A lone phenylalanine stands out among the arginines, lysines and aliphatic side chains of this binding site on uS9, a protein of the bacterial small ribosomal subunit. The binder is an 86-residue helical miniprotein.

Target sequence: MNTISGRRKEATAVVRLTKGTGVVTVNKKSIDEYFGRDVAKMIVRQPLVLTKNAEAYDVDAKVQGGGSFGQAGAIRLAISKALLEENPELRAELKKAGYLTRDSRVKERKKVGLKKARKSPQFSKR

Starting binder: QSVKEILEEQFYEFLKFAEERFYKTGDYEEFLENAQEILEFMKEQVEESEDMDEEEKEELKELFEEEKNNAVKKAKEELEEMKQQQ

The two are predicted to dock like this:
């Protein structure tokens, strides 16, 4: 089982799914210890609950950067990608629920080259 | 079930969880913080959707903001009732 990454805002996560009983660890702590806020825990578990895999896999996540909701979102994306690699047939329901978010790469939309083109679309506003 | 309805259900689930925590703990400041973070997170999910047009996105974000404000108002009223019982 491969290590899969996810990003959200300034948070980055890598996760590894292994067949197991539903144990989720984040940065070597239980999910309950790591996320003191209960809602962040819900975000992490969403893809496993949706696909009825909450007791089929153990999750080992490492996360850094961002705030707790950003980190939870990054982990959620990584888990969703990992589930998709295990069962490609899950793509439609994961995508429809928003857990694959057209993927965070789209948000960084590549800016063309140099910006200092000095556009001066002046008529802007007066 | 549409993508808009799916996001609505997620929002209500999160908000309900935060409300239930408030009713157990009485911690209004925690509830305010949770409610605001839920709103911001869900507005981002709406913006990232490729299955809604801009009008649908704006309608859904406005709905979430209204529902968050309603929940905050209800929690404030509950807090004031708790104070009167003391």
């Amino acid at each position: 089982m491969n290590t899969i990454s996810g990003r959200r805002k300034e948070a980055t996560a890598v996760v590894r799914l292994t067949k197991g009983t539903g144990v989720v660890t984040v940065n070597k702590k239980s999910i309950d210890e790591y996320f003191g806020r209960d809602v962040a825990k819900m975000i992490v578990r969403q893809p496993l609950v949706l696909t009825k895999n909450a007791e089929a896999y153990d999750v080992d996540a490492k996360v850094q950067g961002g705030g707790s909701f950003g980190q939870a979102g990054a982990i959620r994306l990584a888990i969703s990608k990992a589930l998709l690699e295990e069962n490609p047939e899950l793509r439609a329901e994961l995508k429809k629920a928003g857990y694959l978010t057209r993927d965070s790469r789209v948000k960084e939309r590549k800016k063309v080259g140099l910006k200092k083109a000095r556009k001066s679309p002046q008529f802007s506003k007066r | 079930q549409s993508v808009k309805e799916i996001l609505e259900e997620q929002f209500y689930e999160f908000l309900k969880f935060a409300e239930e925590r408030f009713y157990k703990t009485g911690d209004y400041e925690e509830f305010l913080e949770n409610a605001q973070e839920i709103l911001e997170f869900m507005k981002e999910q709406v913006e990232e959707s490729e299955d809604m047009d801009e009008e649908e996105k704006e309608e859904l974000k406005e709905l979430f903001e209204e529902e968050k404000n309603n929940a905050v108002k209800k929690a404030k009223e509950e807090l004031e009732e708790m104070k009167q019982q003391q």

All structures and outcomes here come from computation, with nothing measured by experiment. Each step makes one swap in the parent sequence, meaning the best design so far, and is judged against it.

At the start, the binder's first helix lies along target V39, M42, I43 and Q46 and reaches target K96 and A97. Its second helix faces target R8, K9, R37, F69 and R76.

## Step 1: N34D

Is N34D predicted to hurt binding?

Result: No, it helps. In the binder's second helix, N34 only grazes target R37, whereas D34 packs against it and forms a salt bridge. Adding a negative charge without adding bulk probably suits this arginine. Elsewhere, binder R21 gains a hydrogen bond to the backbone of target G36, binder E13 meets target M42, and binder F41 trades target F69 for G73. N34D is carried forward.

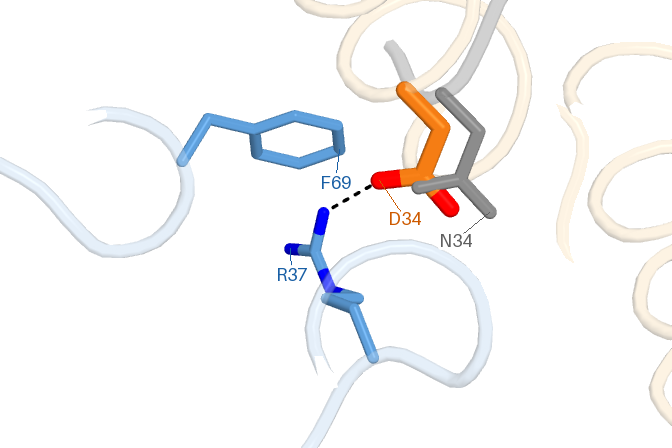
N34D beside target R37 and F69, with the old side chain in gray, the new one in orange and target residues in blue. Only one of the repeated predictions is pictured each time, with dashes for its possible hydrogen bonds; the text follows the consensus of the predictions, so the two can differ.

## Step 2: R21Q

After R21Q, is the binder expected to hold the target more or less avidly?

Result: More avidly, it seems. R21, in the first helix, hydrogen-bonds to the backbone of target G36 and forms a salt bridge with target D38. Q21 gives up the bridge but hydrogen-bonds to the backbone of both residues and packs on D38. A neutral amide may fit better here, and it spares a positive charge near target R37. Binder D34 also gains contact with target F69. The parent sequence becomes N34D/R21Q.

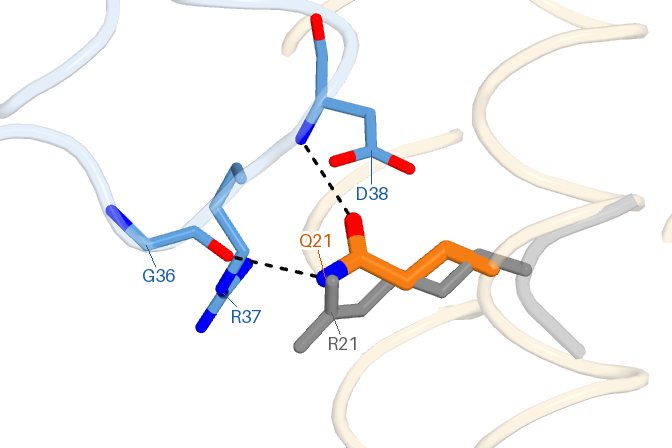
R21Q with target G36, R37 and D38.

## Step 3: F14L

Is predicted binding preserved in the F14L variant?

Result: No, it's reduced. F14, in the first helix, covers target V39, M42, I43 and Q46. Leucine keeps the hydrophobic partners but misses Q46, suggesting that it is too small for this patch. New contacts from binder Q10 to target Y99 and binder Q45 to the backbone of target A97 do not make up the difference. F14 stays.

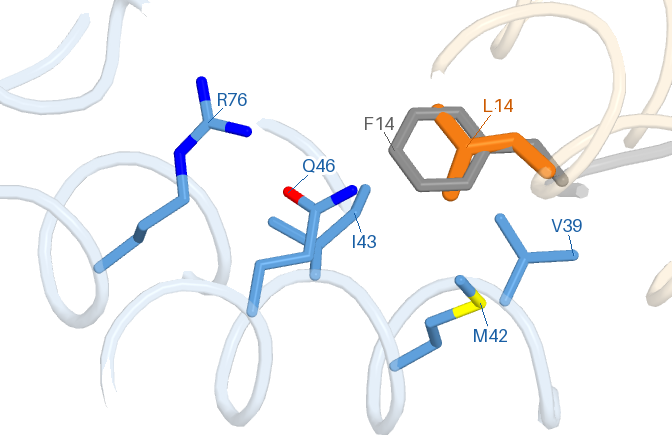
F14L with target V39, M42, I43, Q46 and R76.

## Step 4: E13W

Is the E13W variant a stronger binder in the model?

Result: No, it binds about as well. Both side chains pack on target M42 from the first helix, and the large indole finds no further partner. Binder E48 adds a backbone hydrogen bond to target R105, with no evident benefit. The swap is not kept.

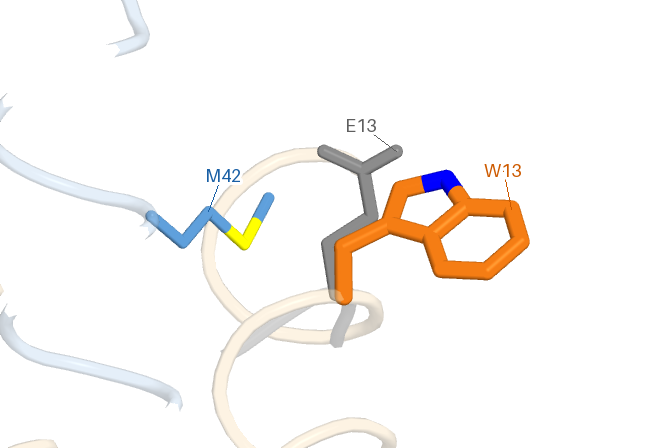
E13W next to target M42.

## Step 5: E48D

Does E48D hurt the computed binding?

Result: No, it is essentially unchanged. Near the end of the second helix, E48 only brushes target T101 and R102, while D48 forms salt bridges with target R102 and R105. These pairs may be too exposed to water to add much. The parent sequence keeps E48.

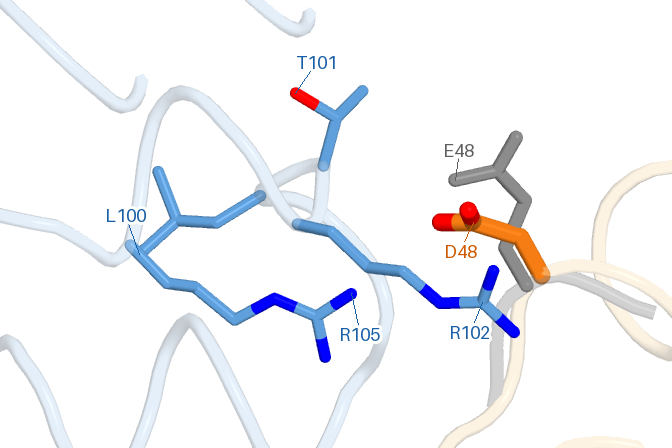
E48D with target L100, T101, R102 and R105.

## Step 6: F41N

With F41N, is predicted binding more or less avid?

Result: Far less avid, it seems. F41 projects from the second helix against target R8, I43, G73 and R76. With asparagine there, no reliable bound arrangement emerges, so new contacts cannot be described. A small polar amide probably cannot replace the ring's broad nonpolar surface. F41 stays.

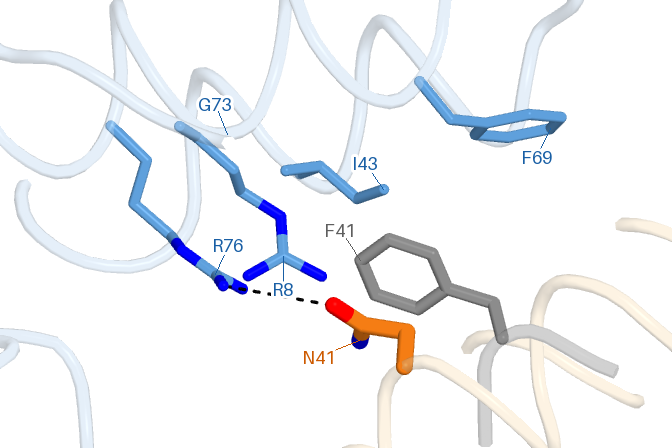
F41N with target R8, I43, F69, G73 and R76.

## Step 7: F14V

Is modelled binding preserved with F14V?

Result: No, it's greatly reduced. Of the target patch under F14, valine reaches only M42, losing V39, I43 and Q46. Together with the milder loss for leucine, this suggests that the less of the patch a side chain covers, the more binding suffers. Valine's poor fit to helices may add to the cost. The swap is dropped.

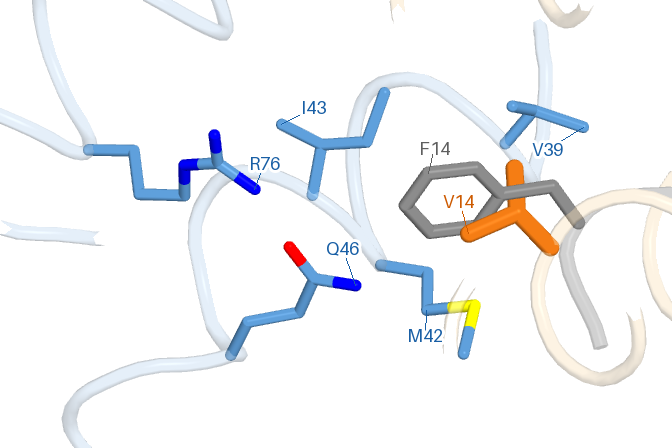
F14V with target V39, M42, I43, Q46 and R76.

## Step 8: F41Y

Is the F41Y variant predicted to be a stronger binder?

Result: No, it's a much weaker one. Tyrosine keeps the packing on target R8, I43, G73 and R76 and even adds a hydrogen bond to R76, so the contacts do not explain the loss. The hydroxyl may be crowded or costly to strip of water. As with asparagine, a polar group appears unwelcome here, and F41 stays.

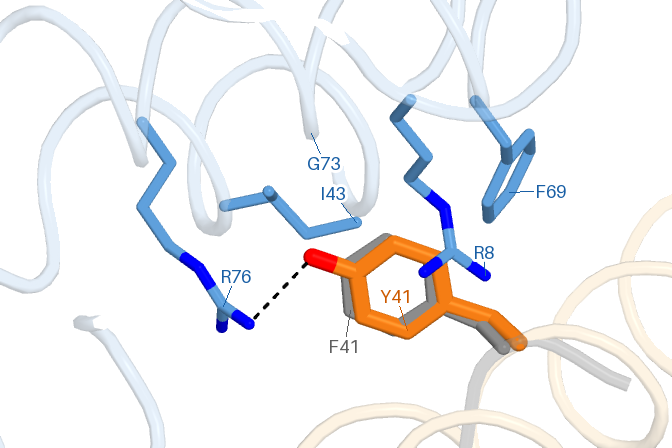
F41Y with target R8, I43, F69, G73 and R76.

## Step 9: E37S

Is E37S expected to hurt binding?

Result: Yes, it hurts badly. Both E37 and S37 touch target F69 from the second helix, so the partner is unchanged. Serine, however, offers less surface to the ring and removes a negative charge facing a basic target, and either could matter. E37 is retained.

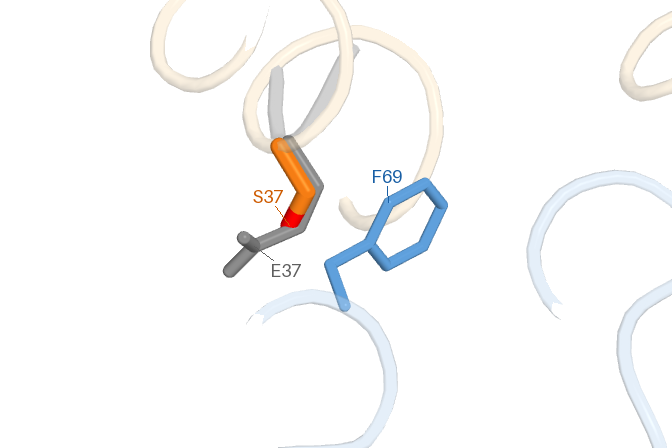
E37S beside target F69.

## Step 10: E50D

After E50D, does the modelled binder bind more or less avidly?

Result: Apparently neither; binding looks unchanged. In the loop after the second helix, E50 forms a salt bridge with target K95, while the shorter D50 pairs with target R102 and R105. These basic partners seem roughly interchangeable. The parent sequence keeps E50.

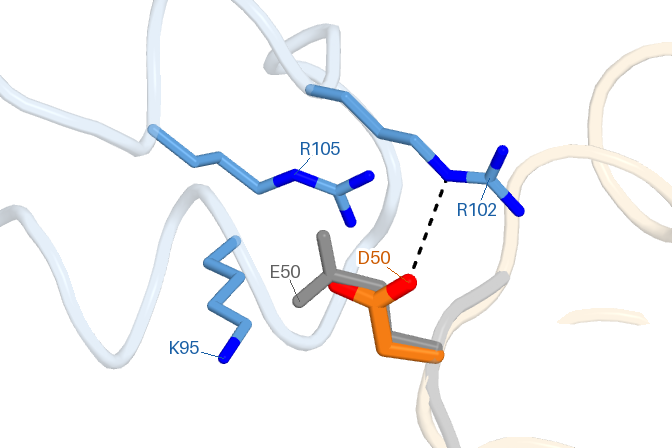
E50D with target K95, R102 and R105.

## Step 11: D34N

Is predicted binding preserved in the D34N variant?

Result: No, it's reduced. Restoring asparagine removes the salt bridge to target R37 and the packing on R37 and F69, leaving only glancing contact with target R37 and D38. Binder Q21 also loses its hydrogen bonds to the backbone of target G36 and D38. The reversal agrees with step 1 and suggests that D34 helps seat its neighbors too. D34 stays.

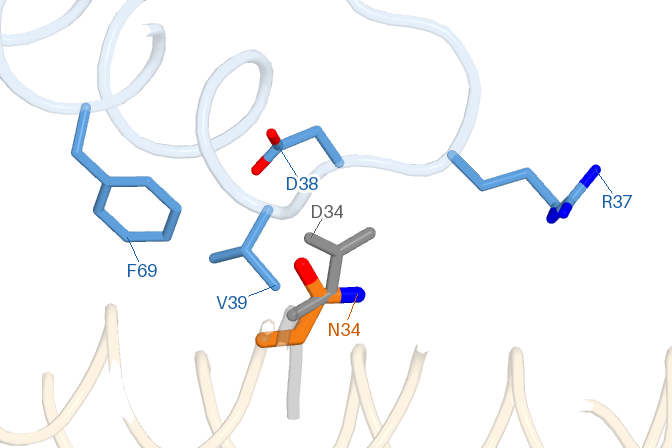
D34N with target R37, D38, V39 and F69.

## Step 12: E37Q

Does E37Q make a stronger binder in the model?

Result: No, a weaker one. Glutamine matches glutamate in length and still packs on target F69, so the lost charge is the likely cause, although E37 shows no salt bridge. Serine lacks both the charge and the length, which would fit its larger loss. E37 stays.

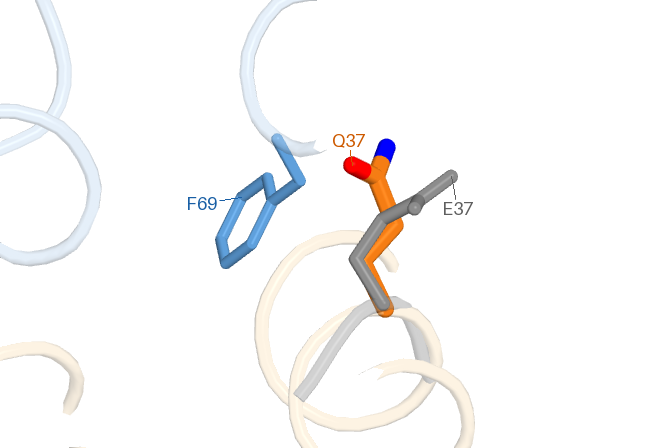
E37Q beside target F69.

## Step 13: E44R

Does E44R hurt predicted binding?

Result: Yes, severely. E44, in the second helix, forms salt bridges with target R8 and K9, whereas R44 makes no lasting contact. The binder shifts on the target, and binder F41 loses its packing on target R8. Repulsion between like charges is the probable cause. The swap is discarded.

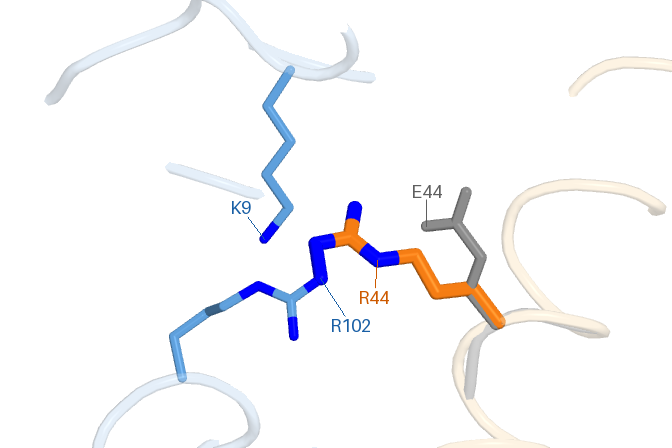
E44R with target K9 and R102, the old binder overlaid on the new pose.

## Step 14: I6E

After I6E, is the binder expected to bind more or less avidly?

Result: Much less avidly, it seems. I6, early in the first helix, packs on target K96. Glutamate also packs there but forms no salt bridge, and binder D34 loses contact with target F69. The contacts say little about so large a drop, though the lysine's hydrocarbon stem may need a nonpolar partner. I6 stays.

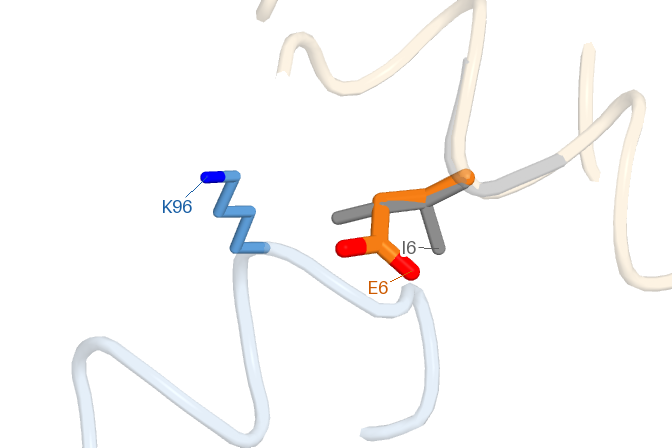
I6E with target K96, the old binder overlaid on the new pose.

## Step 15: E30A

Is computed binding preserved in the E30A variant?

Result: Preserved and improved. E30, in the second helix, packs on target R37 and forms a salt bridge with it, while alanine hardly reaches it. Binder E33 also loses its bridge to R37, and binder D34 keeps its bridge but stops packing on target R37 and F69. Meanwhile, binder Q21 gains packing on R37, and binder E48 a backbone hydrogen bond to target R105.

These changes do not clearly account for the gain. Alanine may stabilize the helix or relieve crowding among the acids around the arginine. The parent sequence becomes N34D/R21Q/E30A.

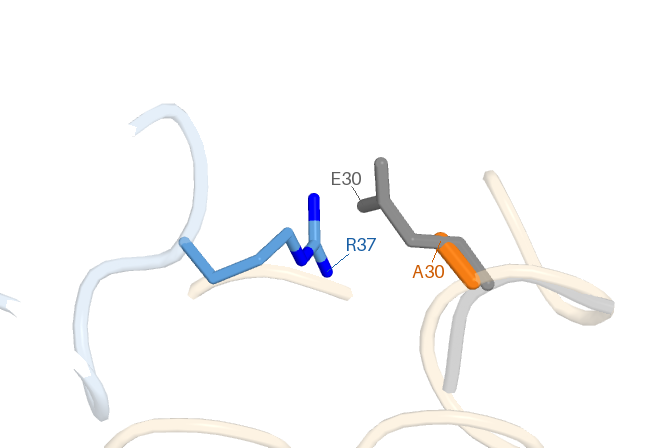
E30A next to target R37.

## Step 16: E13Q

Is the E13Q variant predicted to bind more strongly?

Result: No, it binds about as well. Glutamine packs on target M42 as glutamate does, and binder E48 loses its backbone hydrogen bond to target R105 at no apparent cost. As with tryptophan, position 13 seems tolerant of changes in charge and size. E13 is retained.

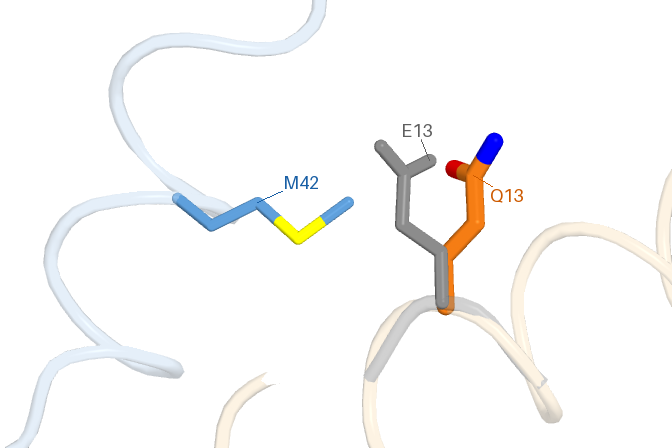
E13Q next to target M42.

## Step 17: D51E

Does D51E hurt binding in the model?

Result: No, binding is essentially unchanged. Neither acid makes lasting contact with the target from this loop position, so the extra length probably has nothing to act on. D51 stays.

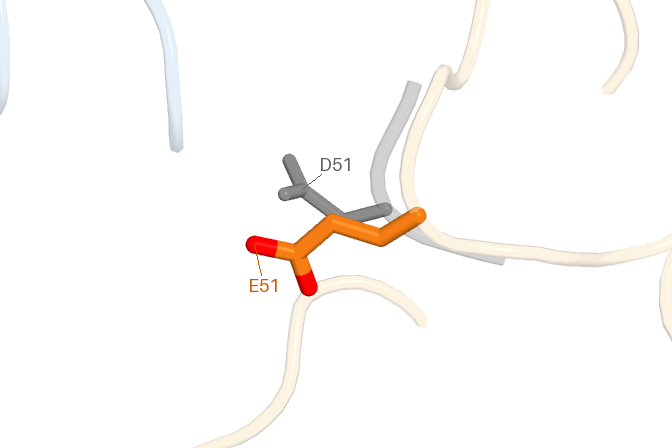
D51E, with no target residue near enough to draw.

## Step 18: E40Q

After E40Q, is predicted binding more or less avid?

Result: Apparently neither. E40, in the second helix, forms a salt bridge with target K9, which Q40 only skims. Binder E44 picks up packing on K9 and may cover for the loss. The swap is not kept.

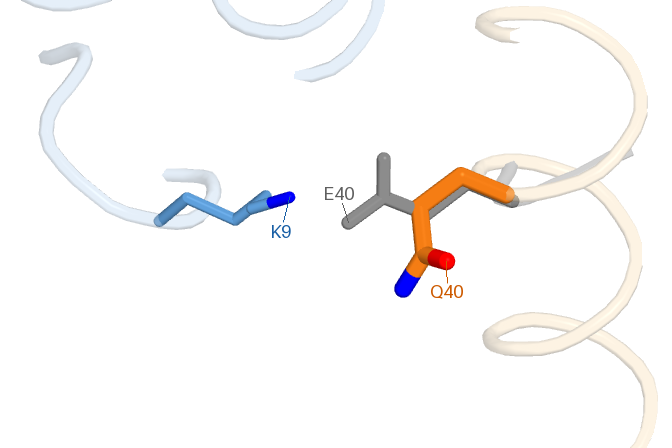
E40Q beside target K9.

## The best design

The best design is N34D/R21Q/E30A. It is predicted to bind far better than the starting sequence, and its interface is modelled with confidence.

Final binder: QSVKEILEEQFYEFLKFAEEQFYKTGDYEAFLEDAQEILEFMKEQVEESEDMDEEEKEELKELFEEEKNNAVKKAKEELEEMKQQQ

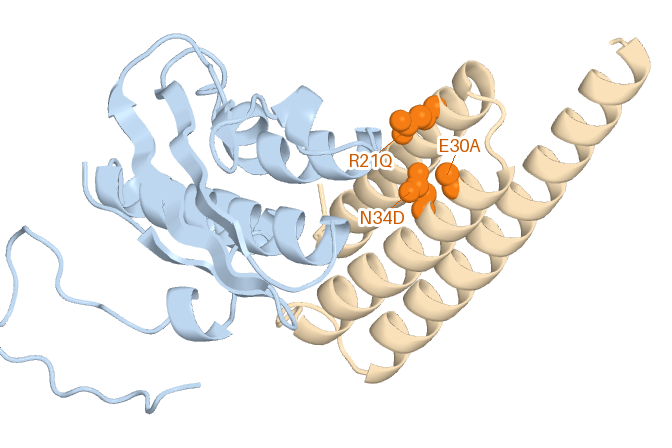
The final complex, with the target in pale blue, the binder in pale orange and the side chains that differ from the start as orange spheres.

## What this target wants

The predictions favor two phenylalanine anchors: binder F14 across target V39, M42, I43 and Q46, and binder F41 against target R8, I43, G73 and R76. Smaller side chains at 14 and polar ones at 41, even tyrosine, are best avoided. Binder position 6 does much better with nonpolar isoleucine than with an acid against target K96.

Around these anchors, the models favor acids in particular places: binder D34 at target R37, binder E44 at target R8 and K9, and binder E37 beside target F69. Neutral replacements at 34 or 37 and arginine at 44 all weaken predicted binding. By the target loop holding G36 and R37, they prefer glutamine at binder position 21, where it bonds to the backbone, and alanine at 30.

Binder positions 13, 40, 48, 50 and 51 tolerate the swaps tried. An extra salt bridge or hydrogen bond is no guarantee of better predicted binding on this surface.